Minibinder variants against HisH

The target was HisH, a subunit of imidazole glycerol phosphate synthase, from Alphaproteobacteria. This subunit releases ammonia from glutamine for histidine biosynthesis.

Target sequence: MKKLATIVDYGLGNIVSAQQSFLKVVQDNSLDIDVIISHDPEKIKSSSYIVLPGQGAFQSCMDGLNNIDGMVDILEQCVLKNKVPFLGICVGMQLLADESYENGKHKGLGWIGGSIKKLFGPNLKFPHMGWNNVKIRESFPKMIFSKENKDFYFVHSYYFECLNKKNIIGSTKYGLNFASIIGKENIYGVQFHPEKSSVQGLQLIKNFLSI

Starting minibinder, 65 residues: QDYYDEFNDFMQFLYRKQGGYFDEPLFDFFAQFNRKNFNERDYREMERFFSSNYGDEFREFFRRR

Predicted complex (target, then binder):
């Protein structure tokens, strides 16, 4: 039976670009995986991989998820109970936090302990926009993320401040040293956009689909 | 390098003017350029794109310089 990778459509995020990058990885590596975009909890229920993209305000993305009846419940069933591999991208990673301070205080999914806070630093431009280096934690398994430092494409004004530093897989310097890759069990999040990060982004997608 | 930084500044200007978000074509276009190997051809491509698609904003931003 062909595995299903689902890109969650809740009205926000670069879903077409994400799908095309995932499809390219599937085609280039002859993987037996269907890549779909869906807003339907019943279709998400059968996923072997779940991808949550996100763009814009934290609150808008959480509202988008909450406005689809059964969506948060099915994501929790698949990801938390059934341990389906999960990848949050940009704001989709940030939604994993307990709360965000973007334009007030807003509750997130609470899957990885922490808070979303505004980037800061003297003489820096915001949003953090462009290619920047990601340094992988020395002790993290190489198979999912390469230990070699690699450049990825960023555009964000807020970052994920983890409560538990064990959840920080990779970090990036821009004013402060922030978590650019996080993880807990089957749950992964990246602050950068792998769908816009050329060869390094496609390699990350390939590694995710190999879980 | 100096030219990449000017266009990055322009992207920051557009971000603020558009209410803190980017449309996908703008985001896709800028992402294809890297500061590390930015050259004169890249500059001309960016200049053409921004002047053609964001002409009023482009003239406003660079007139202030």

The site on the target was mostly loops, including Q55 to A57, K125 to P127, M129, V155 to S157, H193 and K196. It also took in the strand residues W131, D151 and Y153, and S17 on a helix.

All structures and changes in binding here came from a computational model that assessed predicted interfaces, and none was measured. Each variant was built on the best design so far, called the parent, and compared with it. The first parent was the starting minibinder, which the model could not place on the target with confidence.

1. The first replacement was F to L at position 33, in a binder loop. By the model, the variant was about as likely to bind as the parent. Leucine kept the position hydrophobic while removing the aromatic ring, but neither design had a reliable pose from which to read contacts. The parent kept F33.

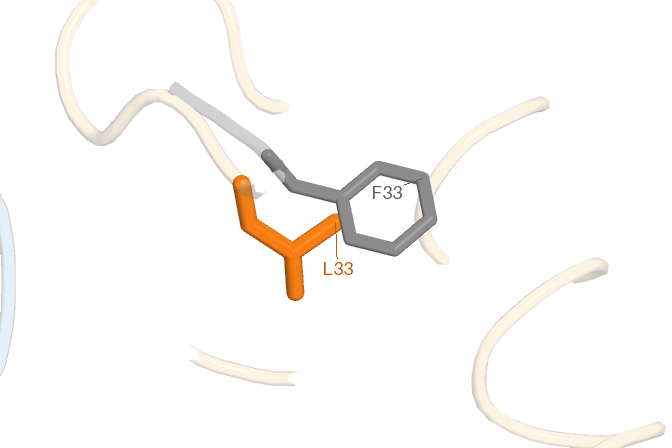
F to L at binder position 33, with the old side chain in gray and the new one in orange; target residues, blue in these close-ups, are too far away to appear here. Each close-up shows one of several predicted models, with close polar atoms joined by dashes; only those that persist from model to model count as bonds in the text.

2. M to L at position 11, in the binder's first helix, left the predicted chance of binding essentially unchanged. Leucine is similar in size to methionine and also suits a helix, though it is branched and less flexible. The placement on the target remained uncertain after this conservative swap, and M11 stayed.

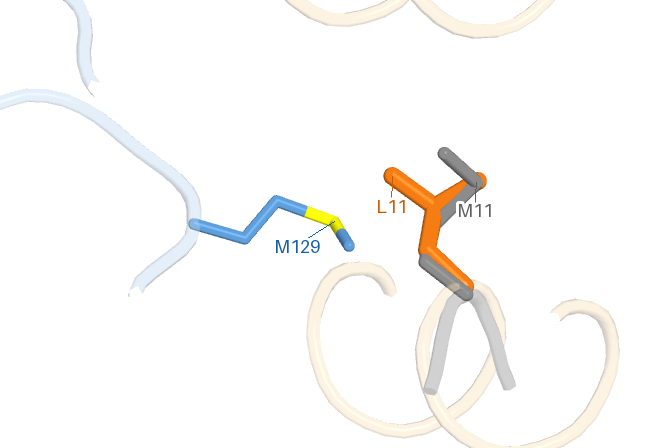
M to L at binder position 11, shown with the target's M129.

3. This variant combined M to I at position 11, in the first helix, with A to E at position 31, in the second. The model rated it less likely to bind. Isoleucine branches close to the backbone and suits a helix less well than methionine, while glutamate put a charge where there had been only a methyl group. Either could have hurt, and there was no dependable pose to help tell them apart. Both were dropped.

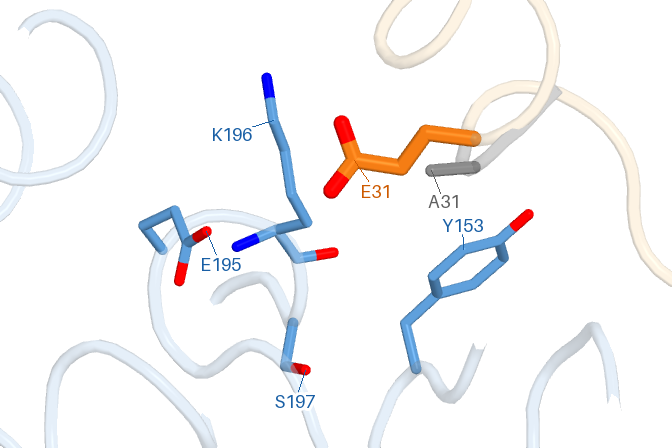
A to E at binder position 31, shown with the target's Y153, E195, K196 and S197.

4. Y to Q at position 15, in the first helix, came with E to Y at position 24, in the second. Binding became less likely, according to the model. One helix lost an aromatic ring, and the other gained one at the expense of a negative charge. Neither design docked convincingly, so no particular contact could be blamed, and the parent was retained.

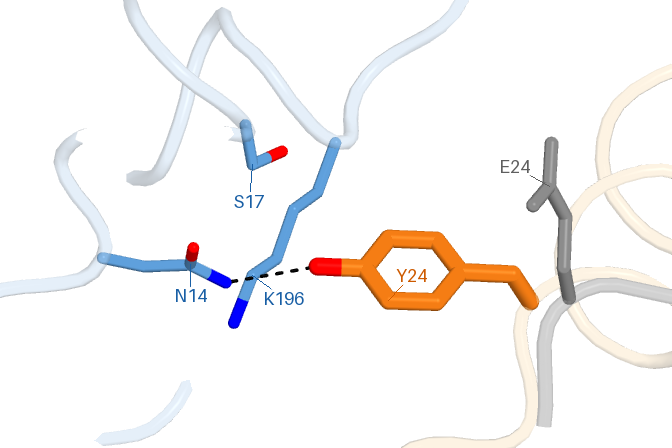
E to Y at binder position 24, with the old binder overlaid on the new pose and the target's N14, S17 and K196 drawn.

5. Two replacements were made in the first helix, Q to D at position 12 and Y to K at position 15. The predicted likelihood of binding fell. The new residues were oppositely charged and about a turn apart, a spacing that can allow pairing within a helix. However, aspartate is a poor helix former, and lysine lacks tyrosine's flat packing surface. The pose stayed unresolved, leaving these as possibilities only, and neither replacement was kept.

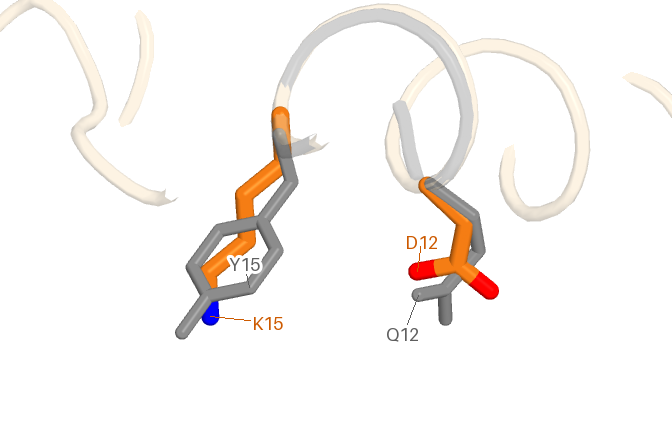
Q to D at binder position 12 and Y to K at position 15, with the old binder overlaid on the new pose and no target residue near enough to draw.

6. Y to A at position 15, in the first helix, was paired with K to L at position 36, in a loop. This variant was less likely to bind than the parent, by the model. Alanine favors helices but removed both the ring and the hydroxyl of tyrosine, while leucine replaced a charged side chain with a greasy one. No trustworthy contacts were available to explain the result, and the pair was discarded.

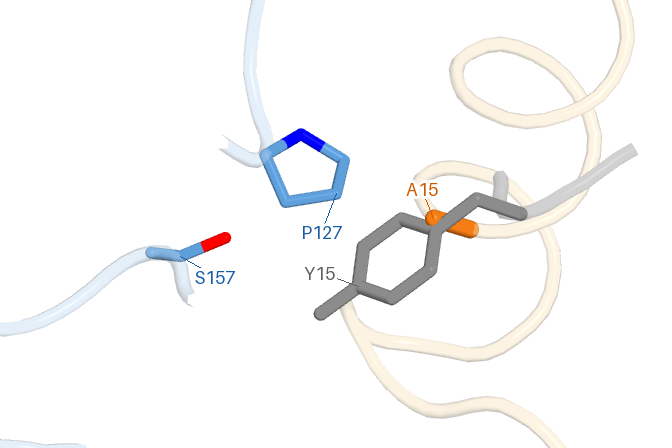
Y to A at binder position 15, shown with the target's P127 and S157.

7. Next came Q to E at position 12 and Y to S at position 15, both in the first helix. The model judged binding less likely, and the parent stood. Glutamate kept the shape of glutamine but could no longer donate a side-chain hydrogen bond, and serine kept a hydroxyl without the reach of tyrosine. The pose was again uncertain. Four different substitutes for the binder's Y15 had now appeared in poorer variants, which suggested that the tyrosine mattered, although each had come with a second replacement.

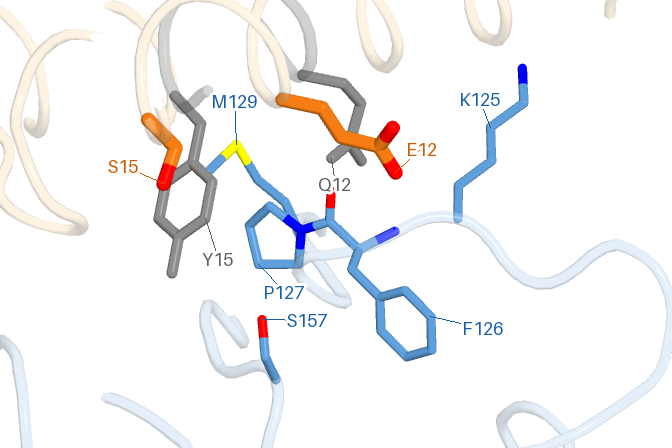
Q to E at binder position 12 and Y to S at position 15, shown with the target's K125, F126, P127, M129 and S157.

8. Q to D at position 12, in the first helix, was combined with F to L at position 22, in the loop that follows it. The variant came out less likely to bind in the model and was set aside. With no reliable pose, the cost could not be divided between the new charge and the lost ring. Every variant with an acid at binder position 12 had fared worse, but that change had never been made alone.

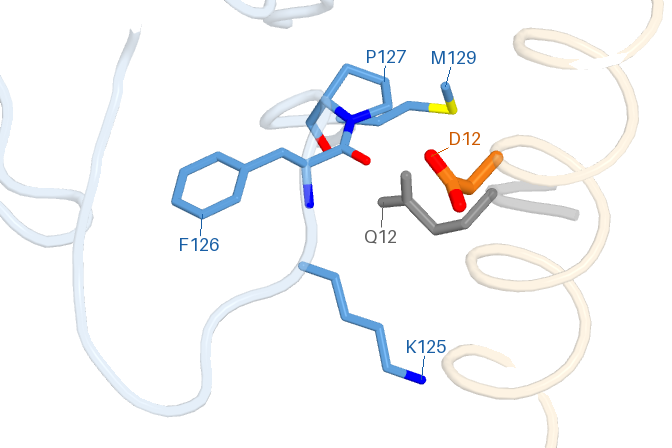
Q to D at binder position 12, shown with the target's K125, F126, P127 and M129.

9. F to Y at position 27, in the second helix, made no appreciable difference to the modelled chance of binding. The replacement only added a hydroxyl to the ring, and the binder still lacked a well-defined position on the target. The starting sequence remained the parent.

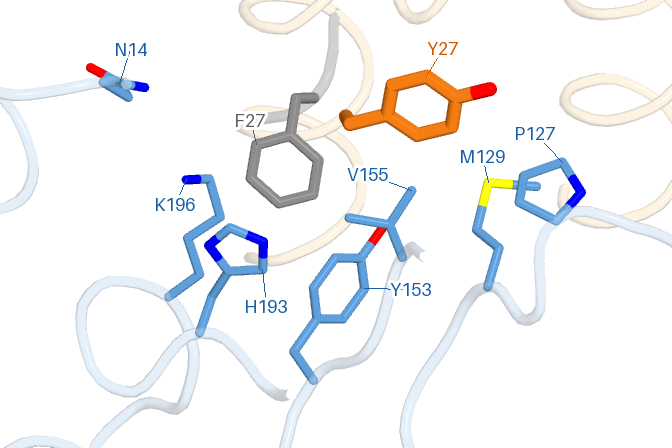
F to Y at binder position 27, shown with target residues including N14, Y153, V155, H193 and K196.

10. F to L at position 30, in the second helix, was made together with N to R at position 34, in the loop after it. By the model, this variant was more likely to bind, and it was the first with a confident pose. The binder's R34 lay against the target's W131 and formed a salt bridge with the target's D151. Arginine suits such a spot because its long chain and flat, charged tip can rest on an aromatic ring while reaching a carboxylate. The binder's L30 only grazed the target's Y153. The contacts pointed toward the arginine, but removing the bulky phenylalanine might also have helped the helix settle. Both replacements went into the new parent.

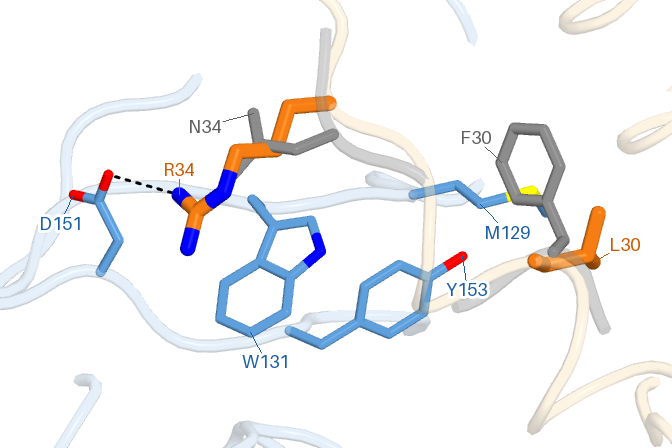
N to R at binder position 34 and F to L at position 30, shown with the target's M129, W131, D151 and Y153.

11. A to I at position 31, in the second helix, raised the predicted likelihood of binding. The alanine had made a hydrogen bond through its backbone to the target's W131 and packed against the target's Y153. Isoleucine kept both interactions and also reached the target's K196, whose long hydrocarbon stem can serve as a packing surface. Elsewhere, the binder's E24 gained a hydrogen bond to the target's S17. The larger nonpolar side chain probably improved the fit, and this variant became the parent.

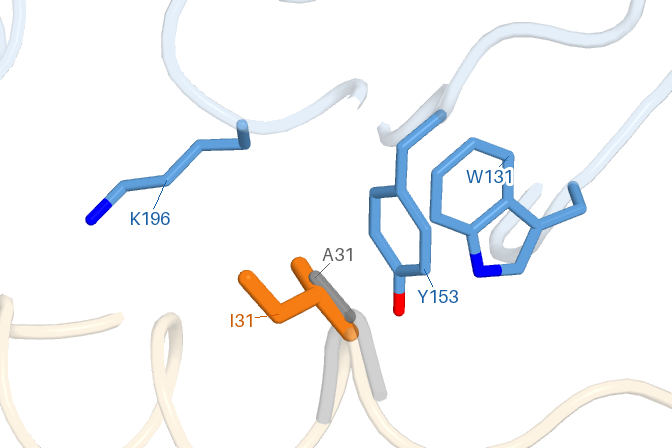
A to I at binder position 31, shown with the target's W131, Y153 and K196.

12. This variant carried N to Y at position 8, in the first helix, and I to P at position 31, in the second. The model found it more likely to bind. The binder's N8 had simply rested against the target's K125. Tyrosine packed on both K125 and M129 of the target, and made hydrogen bonds to the target's Y174 and to the backbone of its P127 and M129. A ring with a polar tip suits a loop that offers both nonpolar side chains and exposed backbone.

The binder's P31 gave up the contact with the target's K196 but kept the packing on Y153 and the backbone hydrogen bond to W131. Proline has no backbone NH to donate, though its carbonyl can still accept a hydrogen bond. The binder's Q12 also switched its hydrogen bond from the backbone of the target's P127 to that of F126, and the binder's Y21 gained packing on the target's G56. Tyrosine looked the likelier source of the gain, but neither replacement was tested alone. Both were carried forward.

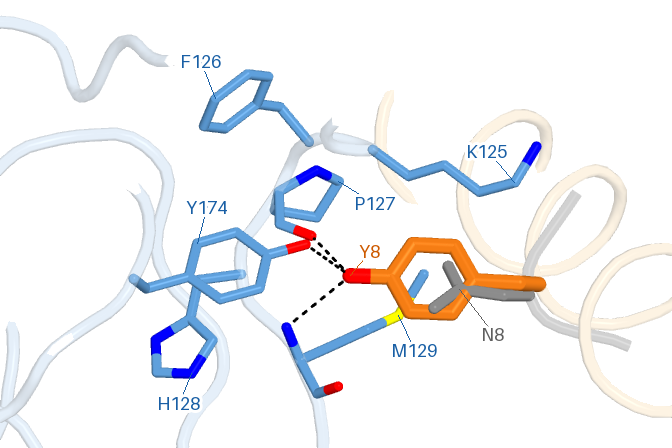
N to Y at binder position 8, shown with the target's K125 to M129 and Y174.

13. Y to N at position 21 and F to L at position 22 changed neighboring residues in the loop between the binder's first two helices. The variant was far less likely to bind, by the model. In the parent, the binder's Y21 had packed on the target's Q55 and G56, and its F22 on the target's M129 and V155. With both rings gone, the model could no longer place the binder confidently. Glycine leaves the backbone open for a flat ring to lie on, and methionine and valine form a hydrophobic patch, so the smaller substitutes probably covered these surfaces poorly. Their separate costs were unknown, and the parent kept both aromatics.

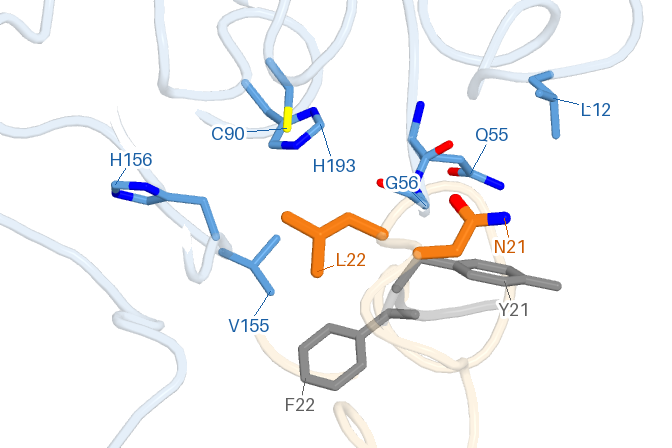
Y to N at binder position 21 and F to L at position 22, with the variant overlaid on the earlier design's pose and target residues including Q55, G56, V155 and H156 drawn.

14. F to L at position 27, in the second helix, was paired with K to E at position 36, in a loop. Binding was more likely in the model, and this variant took over as parent. The binder's F27 had touched the target's N14, Y153, V155, H193 and K196, whereas leucine kept only Y153, H193 and K196. Neither lysine nor glutamate at binder position 36 made a lasting contact with the target.

The first helix also adjusted. The binder's Y8 gained hydrogen bonds to the backbone of the target's K125 and F126 and lost the one to M129. The binder's Y15 gained a hydrogen bond to the backbone of the target's S157, while its Q12 stopped packing on the target's F126. The smaller leucine may have let the binder seat differently, though an effect of the charge reversal could not be excluded.

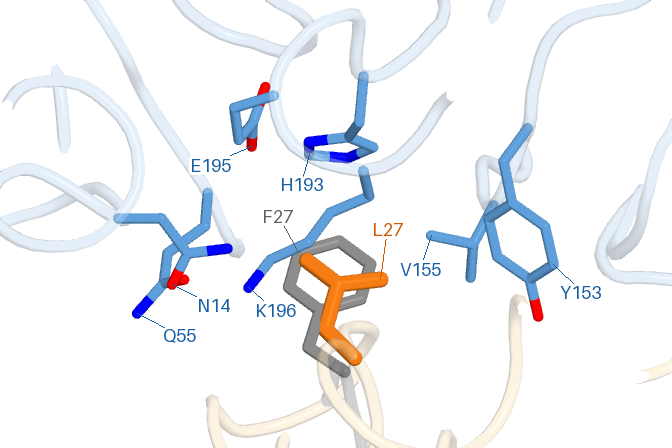
F to L at binder position 27, shown with target residues including N14, Y153, V155, H193 and K196.

15. L to Q at position 27, in the second helix, made the variant much less likely to bind, according to the model. Glutamine formed a hydrogen bond to the target's Q55 but lost leucine's packing on the target's Y153, H193 and K196. The binder's Y15 also lost its hydrogen bonds to the target's S157, and the binder's E24 lost its bond to the target's S17. As this was a single replacement, it gave good reason to infer that nonpolar packing here helped hold the wider interface in place, and that an amide was a poor substitute. The parent kept L27.

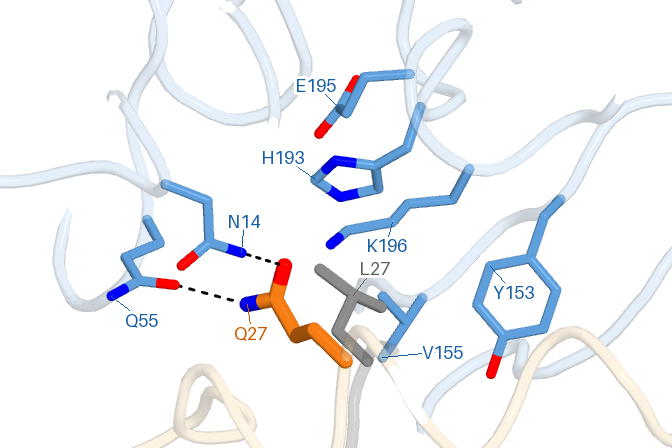
L to Q at binder position 27, shown with target residues including Q55, Y153, H193 and K196.

The best design overall was variant 14. It differed from the start by N to Y at position 8, F to L at positions 27 and 30, A to P at position 31, N to R at position 34 and K to E at position 36. It had a confident predicted interface and was, by the model, far more likely to bind than the starting minibinder.

Final sequence: QDYYDEFYDFMQFLYRKQGGYFDEPLLDFLPQFRRENFNERDYREMERFFSSNYGDEFREFFRRR

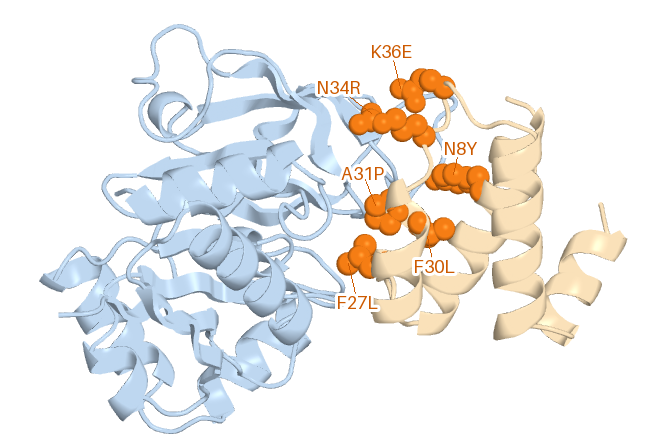
The whole final complex, with the target in pale blue, the binder in pale orange and the side chains that differ from the start as orange spheres.

Along the target's loop from K125 to M129, the predictions favored side chains that could pack or hydrogen bond to exposed backbone. The binder's Y8 did both, supported by Q12 bonding to the backbone of the target's F126, M11 packing on M129 and D9 forming a salt bridge with K125. Aromatic rings covered the neighboring surfaces, with the binder's Y15 on the target's P127, V155 and S157, Y21 on Q55 and G56, and F22 on M129 and V155.

On the second helix, the predictions favored a medium-sized hydrophobic residue at binder position 27, against the target's Y153, H193 and K196. They also favored a nonpolar residue at position 31, beside the target's W131 and Y153, and an arginine at position 34 reaching the target's W131 and D151. The binder's acidic E24 and D28 paired with the target's S17 and K196, respectively.

The clearest things to avoid, by the model, were glutamine at binder position 27 and the loss of both rings at positions 21 and 22. Replacing the binder's Y15 or putting an acid at position 12 or 31 also looked unfavorable, though that evidence came only from paired replacements in designs with uncertain poses.